# Nanobody recognition of a DUF982 domain

The DUF982 domain-containing protein from Devosiaceae offers a mostly helical surface where long, charged side chains lie beside amides and small hydrophobic patches. A partner must cover the nonpolar parts while compensating every polar group that it takes out of water. Here that partner is a nanobody of 122 residues.

Target sequence: MLDAIHTWDNPVIISLGGEQVIVRTPAQARNVLLLDWPAERSDKHKIASGLCKAAMEGDDPGPSYWAFIEATLEAGIFVK

Starting nanobody: EVQLVESGGGLVQPGGSLRLSCAASGFTFSKYVMSWVRQAPGKGLEWIGEIGRDGYTAYNPSLKSLVTISRDNSKNTLYLQMNSLRAEDTATYYCTAELLLGIRVDGYIEYWGQGTTVTVSS

This is the structural model for those sequences.
Amino acid sequence: MLDAIHTWDNPVIISLGGEQVIVRTPAQARNVLLLDWPAERSDKHKIASGLCKAAMEGDDPGPSYWAFIEATLEAGIFVK
Amino acid sequence: EVQLVESGGGLVQPGGSLRLSCAASGFTFSKYVMSWVRQAPGKGLEWIGEIGRDGYTAYNPSLKSLVTISRDNSKNTLYLQMNSLRAEDTATYYCTAELLLGIRVDGYIEYWGQGTTVTVSS
Repeated sequence: MLDAIHTWDNPVIISLGGEQVIVRTPAQARNVLLLDWPAERSDKHKIASGLCKAAMEGDDPGPSYWAFIEATLEAGIFVK
Repeated sequence: EVQLVESGGGLVQPGGSLRLSCAASGFTFSKYVMSWVRQAPGKGLEWIGEIGRDGYTAYNPSLKSLVTISRDNSKNTLYLQMNSLRAEDTATYYCTAELLLGIRVDGYIEYWGQGTTVTVSS
């Protein structure tokens, strides 16, 4: 049985390769962070990845939301 | 059928080192992000770190000086090297495999092993 997927209260919209991508869950965020990330995998990237993993495993998803936004801002792909 | 089997646990003295293995079968090992997670008695799950398909590693900041994760895709095996072990590292250690489904997917595929127990005690 697949683990429950935690959804953020609000999505994060990012720009990858000229396309907007709507990111709704920590699990989806891990795909964004770990598949062809367009910048350096900095400490902010690593923090976001770990917090999204924790949220997938049942922890509070709130910290993962903000950490993902910080990583996308640093990478220059955050839209809204 | 998918299997992840952890091994290498046991009793170790404080300050010691231990290498855990996770043997994988039933899926294309090289396509999965592999992770180690532990659970101390009476505690919640704690993420140790991960190694991606390209070999990139990321670690829990509180553990990064103590652990090293590696993988051998030719042997379908994930490894965890732990050094300078402390009593607080006593836990059941789990191997997980996560398939990244794509940036537009709201779900994931994840497999877990049964765990191997590490006890750090004099």

All structures and binding effects described here come from computation and await experimental testing. Residues are numbered sequentially along each chain, without an antibody numbering scheme.

In the starting model, binder E50, D54, E98 and E110 form salt bridges with the basic target residues R30, R41 and K53. The binder's CDR3 loop lies against the target helix carrying Q28 and N31. Each variant is built from and compared with the reference, meaning the best design so far.

## G52D and V105T

Together, G52D and V105T score above the starting design, and the variant becomes the reference. In CDR2, G52 has no stable contact, whereas D52 forms a salt bridge with target R41. In CDR3, V105 only grazes target Q28, while T105 makes a backbone hydrogen bond to target N31. Nearby, binder D106 settles against target A27 and Q28, although binder L101 loses its bond to N31. Either substitution could account for the gain.

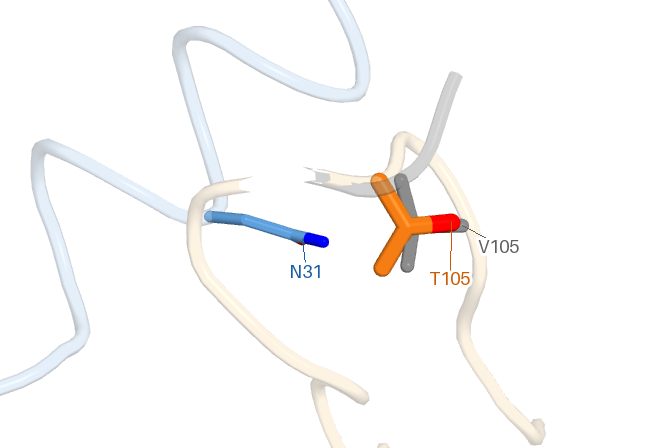
V105T beside target N31, with the old side chain in gray, the new one in orange and the target in blue. Only one of the repeated predictions is pictured each time, with dashes for its possible hydrogen bonds; the discussion ignores those that don't recur across predictions.

## T105L

The substitution T105L is predicted to be damaging and is not kept. Leucine gives up the backbone hydrogen bond to target N31 and merely brushes Q28. Binder L101 regains its bond to N31, but binder R104 loses one to the backbone of target Q20. Because leucine has the same backbone groups as threonine, the side chain probably acts by shifting the loop.

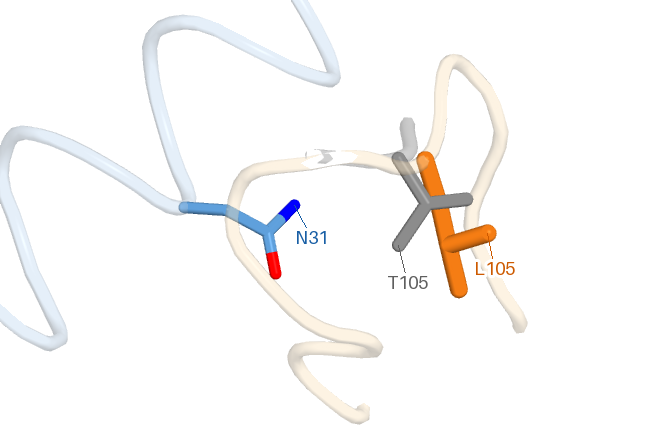
T105L shown with target N31.

## E50N and E98R

With E50N and E98R, the variant scores far below the reference, so both glutamates stay. Binder E50 and E98 each pair with target R30, and E98 also reaches K53. The variant cannot be placed reliably on the target. Removing one negative charge and reversing another beside these basic residues is a plausible cause, though the two effects cannot be separated.

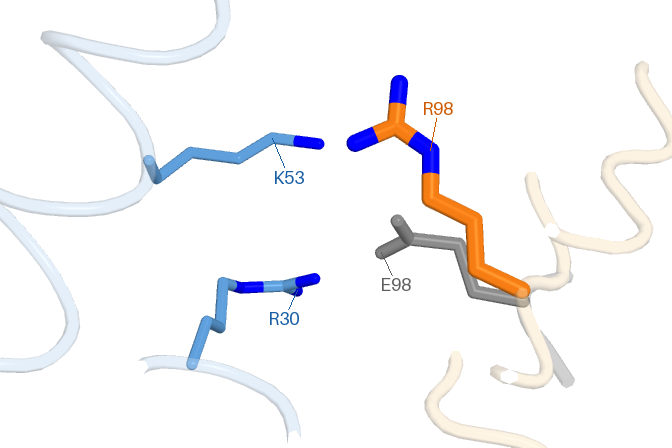
E98R near target R30 and K53, with the variant laid onto the reference pose.

## T105A and G107S

Combining T105A with G107S is predicted to be severely damaging, and the pair is dropped. In the reference, both CDR3 positions hydrogen-bond to target N31 through their backbones; the variant has no dependable binding geometry. Glycine permits turns that serine adopts less easily, so the loop may be strained, but the loss of threonine could equally be responsible.

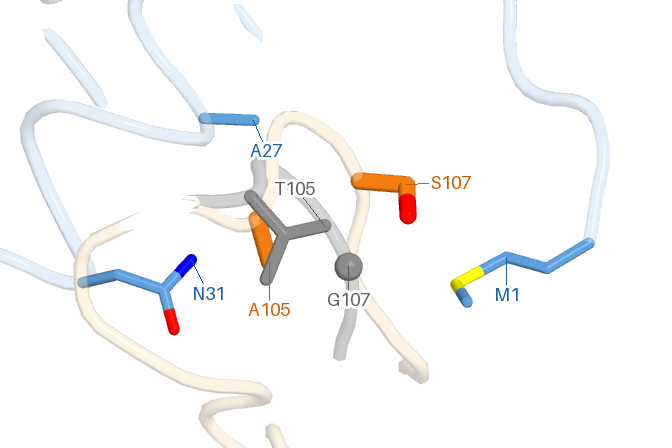
G107S and T105A with target M1, A27 and N31.

## I103L

The I103L variant scores far below the reference, which is retained. Binder I103 rests on target V32 and L35 while its backbone bonds to Q28. The leucine model is too uncertain to show what replaces these contacts. Since the two side chains are isomers of similar hydrophobicity, the position of the branch appears to matter, either for packing or for loop shape.

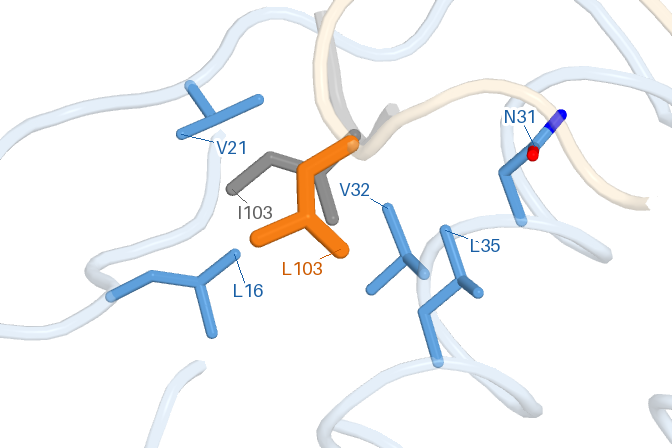
I103L among target L16, V21, N31, V32 and L35.

## L100G

L100G is predicted to be advantageous and is carried into a new reference. Leucine at this CDR3 position lies against target N31, L34 and L35, whereas glycine hardly reaches N31 and L35. The gains appear in CDR2, where binder Y56 forms hydrogen bonds to the backbone of target R41 and S42 and leans on K46. Meanwhile, binder D54 loses its salt bridge to R41, and binder I103 leaves L35. Removing bulk may let the nanobody seat itself better overall, even at the cost of local hydrophobic contact.

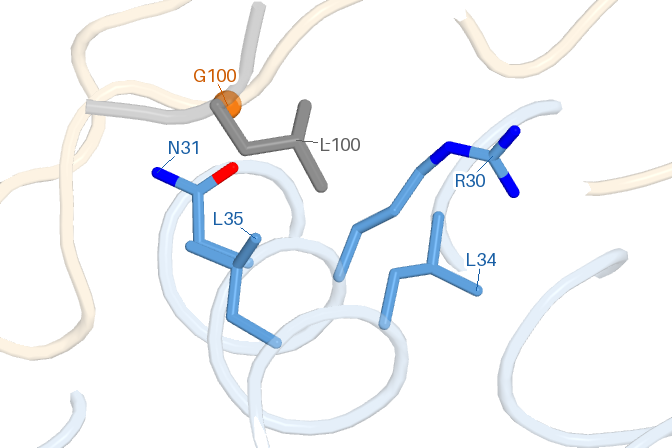
L100G with target R30, N31, L34 and L35.

## R104Y

Introducing R104Y gives a variant that scores below the reference, so arginine remains. This CDR3 position trades a salt bridge with target E19 for packing against V21, and binder Y56 loses its hydrogen bonds to the target backbone. A complementary charge seems to suit this target strand better than an aromatic ring does.

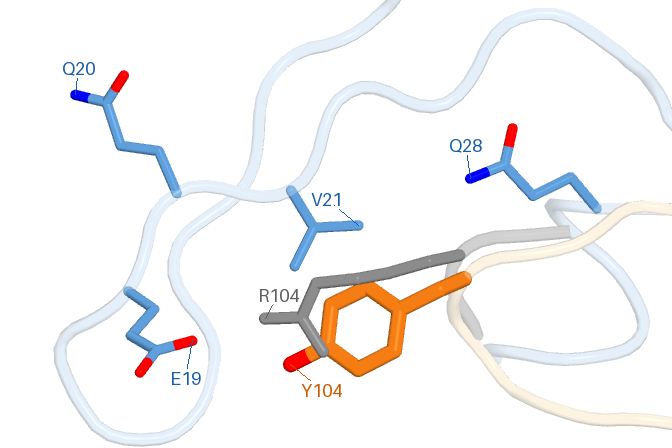
R104Y beside target E19, Q20, V21 and Q28.

## G100L and G107E

The pair G100L and G107E scores far below the reference and is set aside. The restored leucine again meets target N31, L34 and L35, but E107 lacks the backbone hydrogen bond that glycine makes to N31. Binder Y56 also loses the contacts it gained with L100G. Leucine is already known to score below glycine at position 100, and glutamate may add to the penalty by distorting the loop.

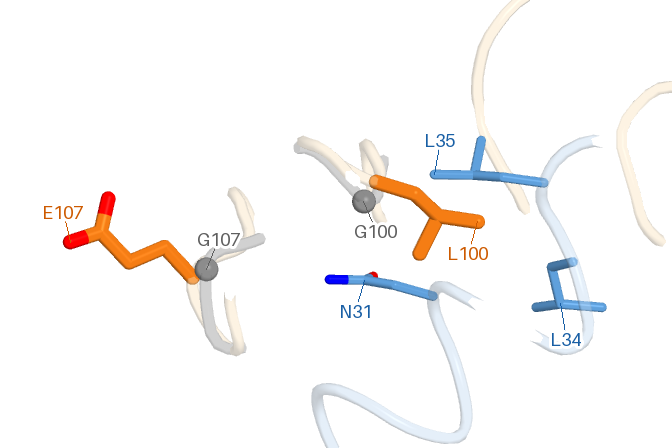
G100L and G107E with target N31, L34 and L35.

## T96A and G102I

Heavy damage is predicted for T96A with G102I, and neither is adopted. Binder T96 has no persistent contact with the target, while the backbone of G102 bonds to target N31. No trustworthy pose emerges for the variant. A branched side chain could crowd this part of CDR3, although an effect of T96A on the base of the loop cannot be excluded.

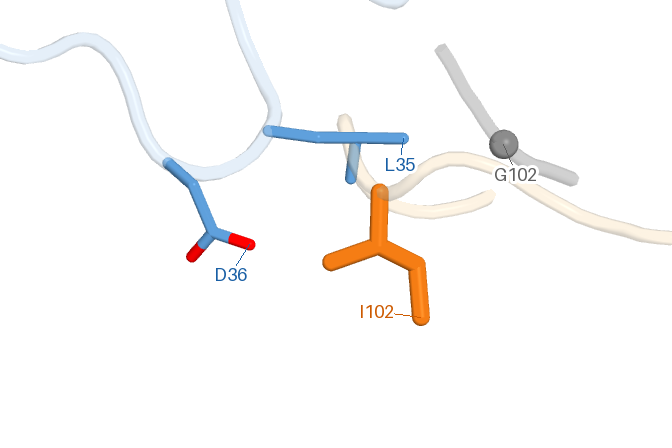
G102I near target L35 and D36, with the variant superimposed on the reference pose.

## Y56E and D106F

A variant carrying Y56E and D106F scores far below the reference and is discarded. Binder Y56 normally lies along target R41 and K46 and bonds to the target backbone, while binder D106 sits against A27 and Q28. The new contacts cannot be assigned with confidence. Losing a ring in CDR2, forcing one into CDR3, or both could spoil the fit.

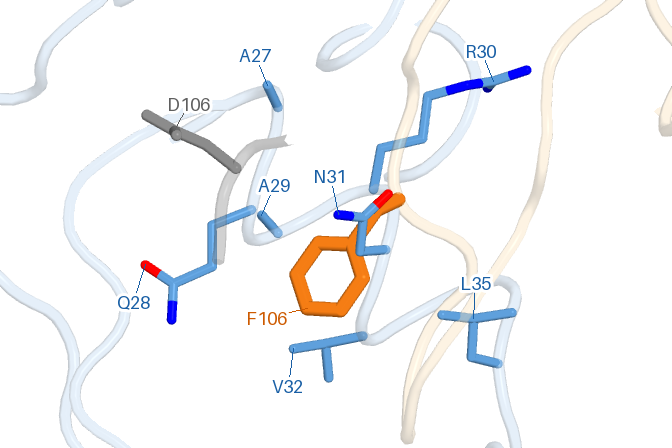
D106F with target A27 through V32 and L35, the variant being placed on the reference pose.

## T105A

On its own, T105A is predicted to be strongly damaging, so threonine stays. Alanine preserves the backbone hydrogen bond to target N31, and the local contacts therefore do not explain the result. Farther away, binder Y56 loses its hydrogen bonds and its contact with target K46, which suggests a change in how the whole nanobody sits.

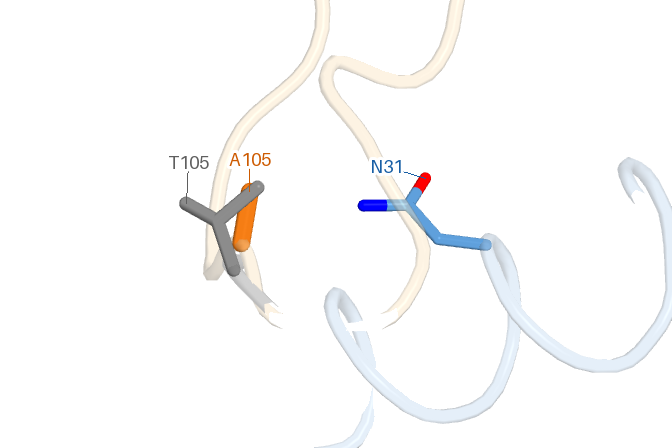
T105A next to target N31.

## G100F

With G100F, the design scores far below the reference, and glycine is kept. G100 makes only glancing contact with target N31 and L35, yet adding a ring there leaves no credible pose. Glycine thus outperforms both leucine and phenylalanine, consistent with a position where bulk obstructs the approach to the helix.

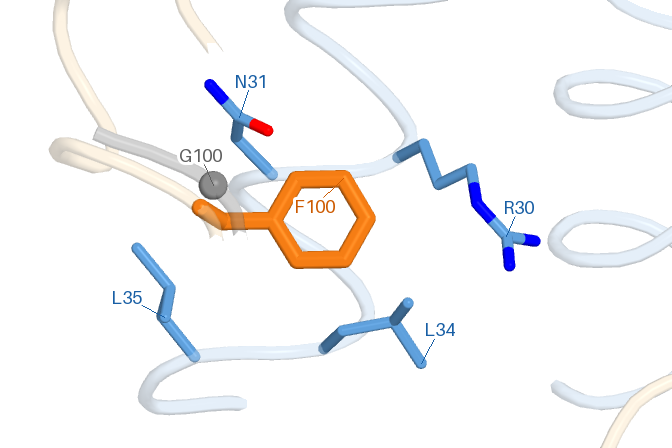
G100F with target R30, N31, L34 and L35.

## Y56K

The single substitution Y56K is predicted to be highly damaging and is rejected. The variant's placement is uncertain, so the explanation rests on chemistry. Tyrosine offers a flat surface to target R41 and K46 and hydrogen-bonds to the backbone of R41 and S42. Lysine removes the ring and probably brings a repulsive charge to this basic patch.

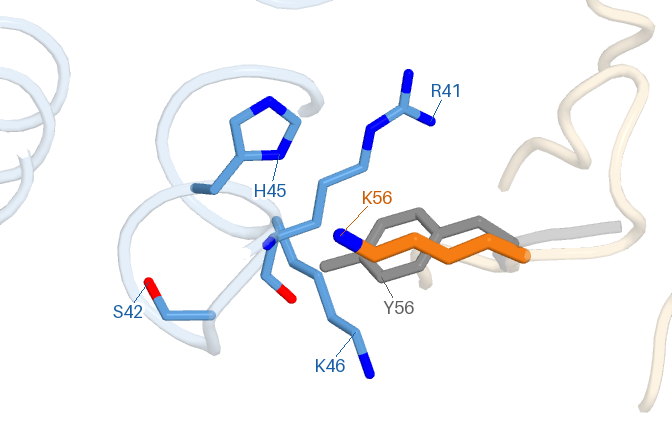
Y56K near target R41, S42, H45 and K46, with the variant overlaid on the reference pose.

## E110W

E110W scores far below the reference, which stands unchanged. Binder E110, late in CDR3, pairs with target K53 but also lies near the like charge of target E57. Tryptophan rests against E57 and forfeits the salt bridge, while binder Y56 loses its bonds to the target backbone. The ion pair appears to be worth more than relief from the neighbouring repulsion.

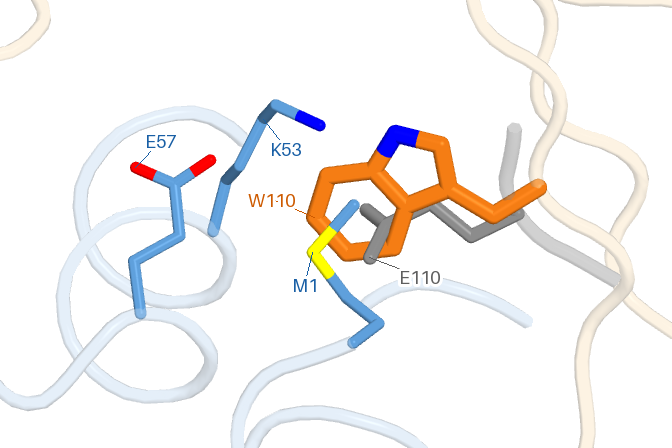
E110W with target M1, K53 and E57.

## S35K and Y108R

Made together, S35K and Y108R are predicted to be very damaging and are not retained. Binder S35 in CDR1 just reaches target R30, and Y108 in CDR3 covers target A27 and M56. The variant yields no reliable complex. Lysine may repel R30, and arginine may be a poor match for the nonpolar patch, but neither is tested alone.

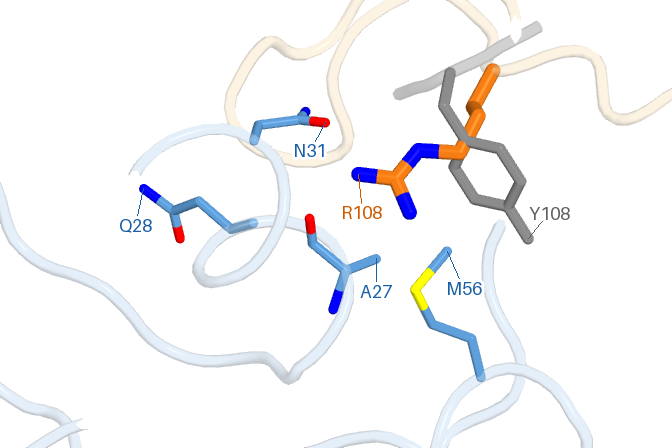
Y108R with target A27, Q28, N31 and M56, the variant being aligned to the reference pose.

## A58W

The A58W variant scores above the reference and replaces it. Alanine at this CDR2 position touches target K46, while tryptophan extends across both K46 and G50. A glycine leaves the helix surface exposed, which plausibly suits a broad indole ring. The surroundings also adjust: binder D52 switches its salt bridge from target R41 to K46, binder Y56 withdraws from R41, and binder V33 meets target L34. The gain comes despite binder R53 approaching the like charge of R41.

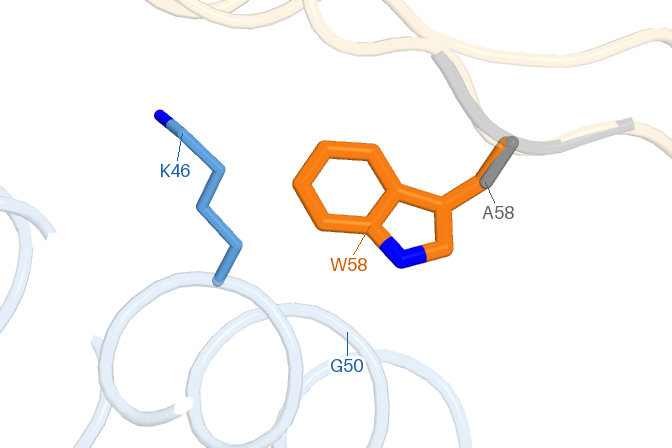
A58W against target K46 and G50, with the previous binder laid onto the new pose.

## The resulting design

The best design carries G52D, A58W, L100G and V105T. It scores far above the starting nanobody, and its interface is predicted with moderate confidence.

Final sequence: EVQLVESGGGLVQPGGSLRLSCAASGFTFSKYVMSWVRQAPGKGLEWIGEIDRDGYTWYNPSLKSLVTISRDNSKNTLYLQMNSLRAEDTATYYCTAELGLGIRTDGYIEYWGQGTTVTVSS

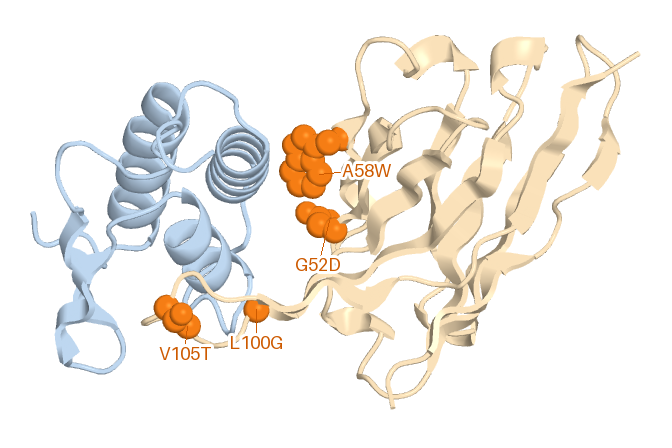
The final complex, with the target in pale blue, the binder in pale orange and side chains that differ from the start as orange spheres.

## What this target asks of a binder

The predictions favor acidic side chains facing the target's basic residues. Binder E50, E98 and E110 engage target R30 and K53, while D52 and D54 engage the patch formed by R41 and K46. Binder R104 supplies the opposite charge for target E19. Aromatic rings suit binder positions 56 and 58, against target K46 and G50, and binder Y108 covers target M56.

Around target N31, recognition appears to depend on loop shape, with hydrogen bonds coming from the backbone of binder residues 102, 105 and 107. The favored loop has glycine at 100, isoleucine at 103 and threonine at 105. It also keeps glycines at 102 and 107, although these are tested only in paired substitutions.

The models disfavor bulk at binder position 100, lysine in place of Y56, and the loss of established salt bridges. They also caution against assuming that a chemically modest change in CDR3, such as I103L or T105A, will be tolerated.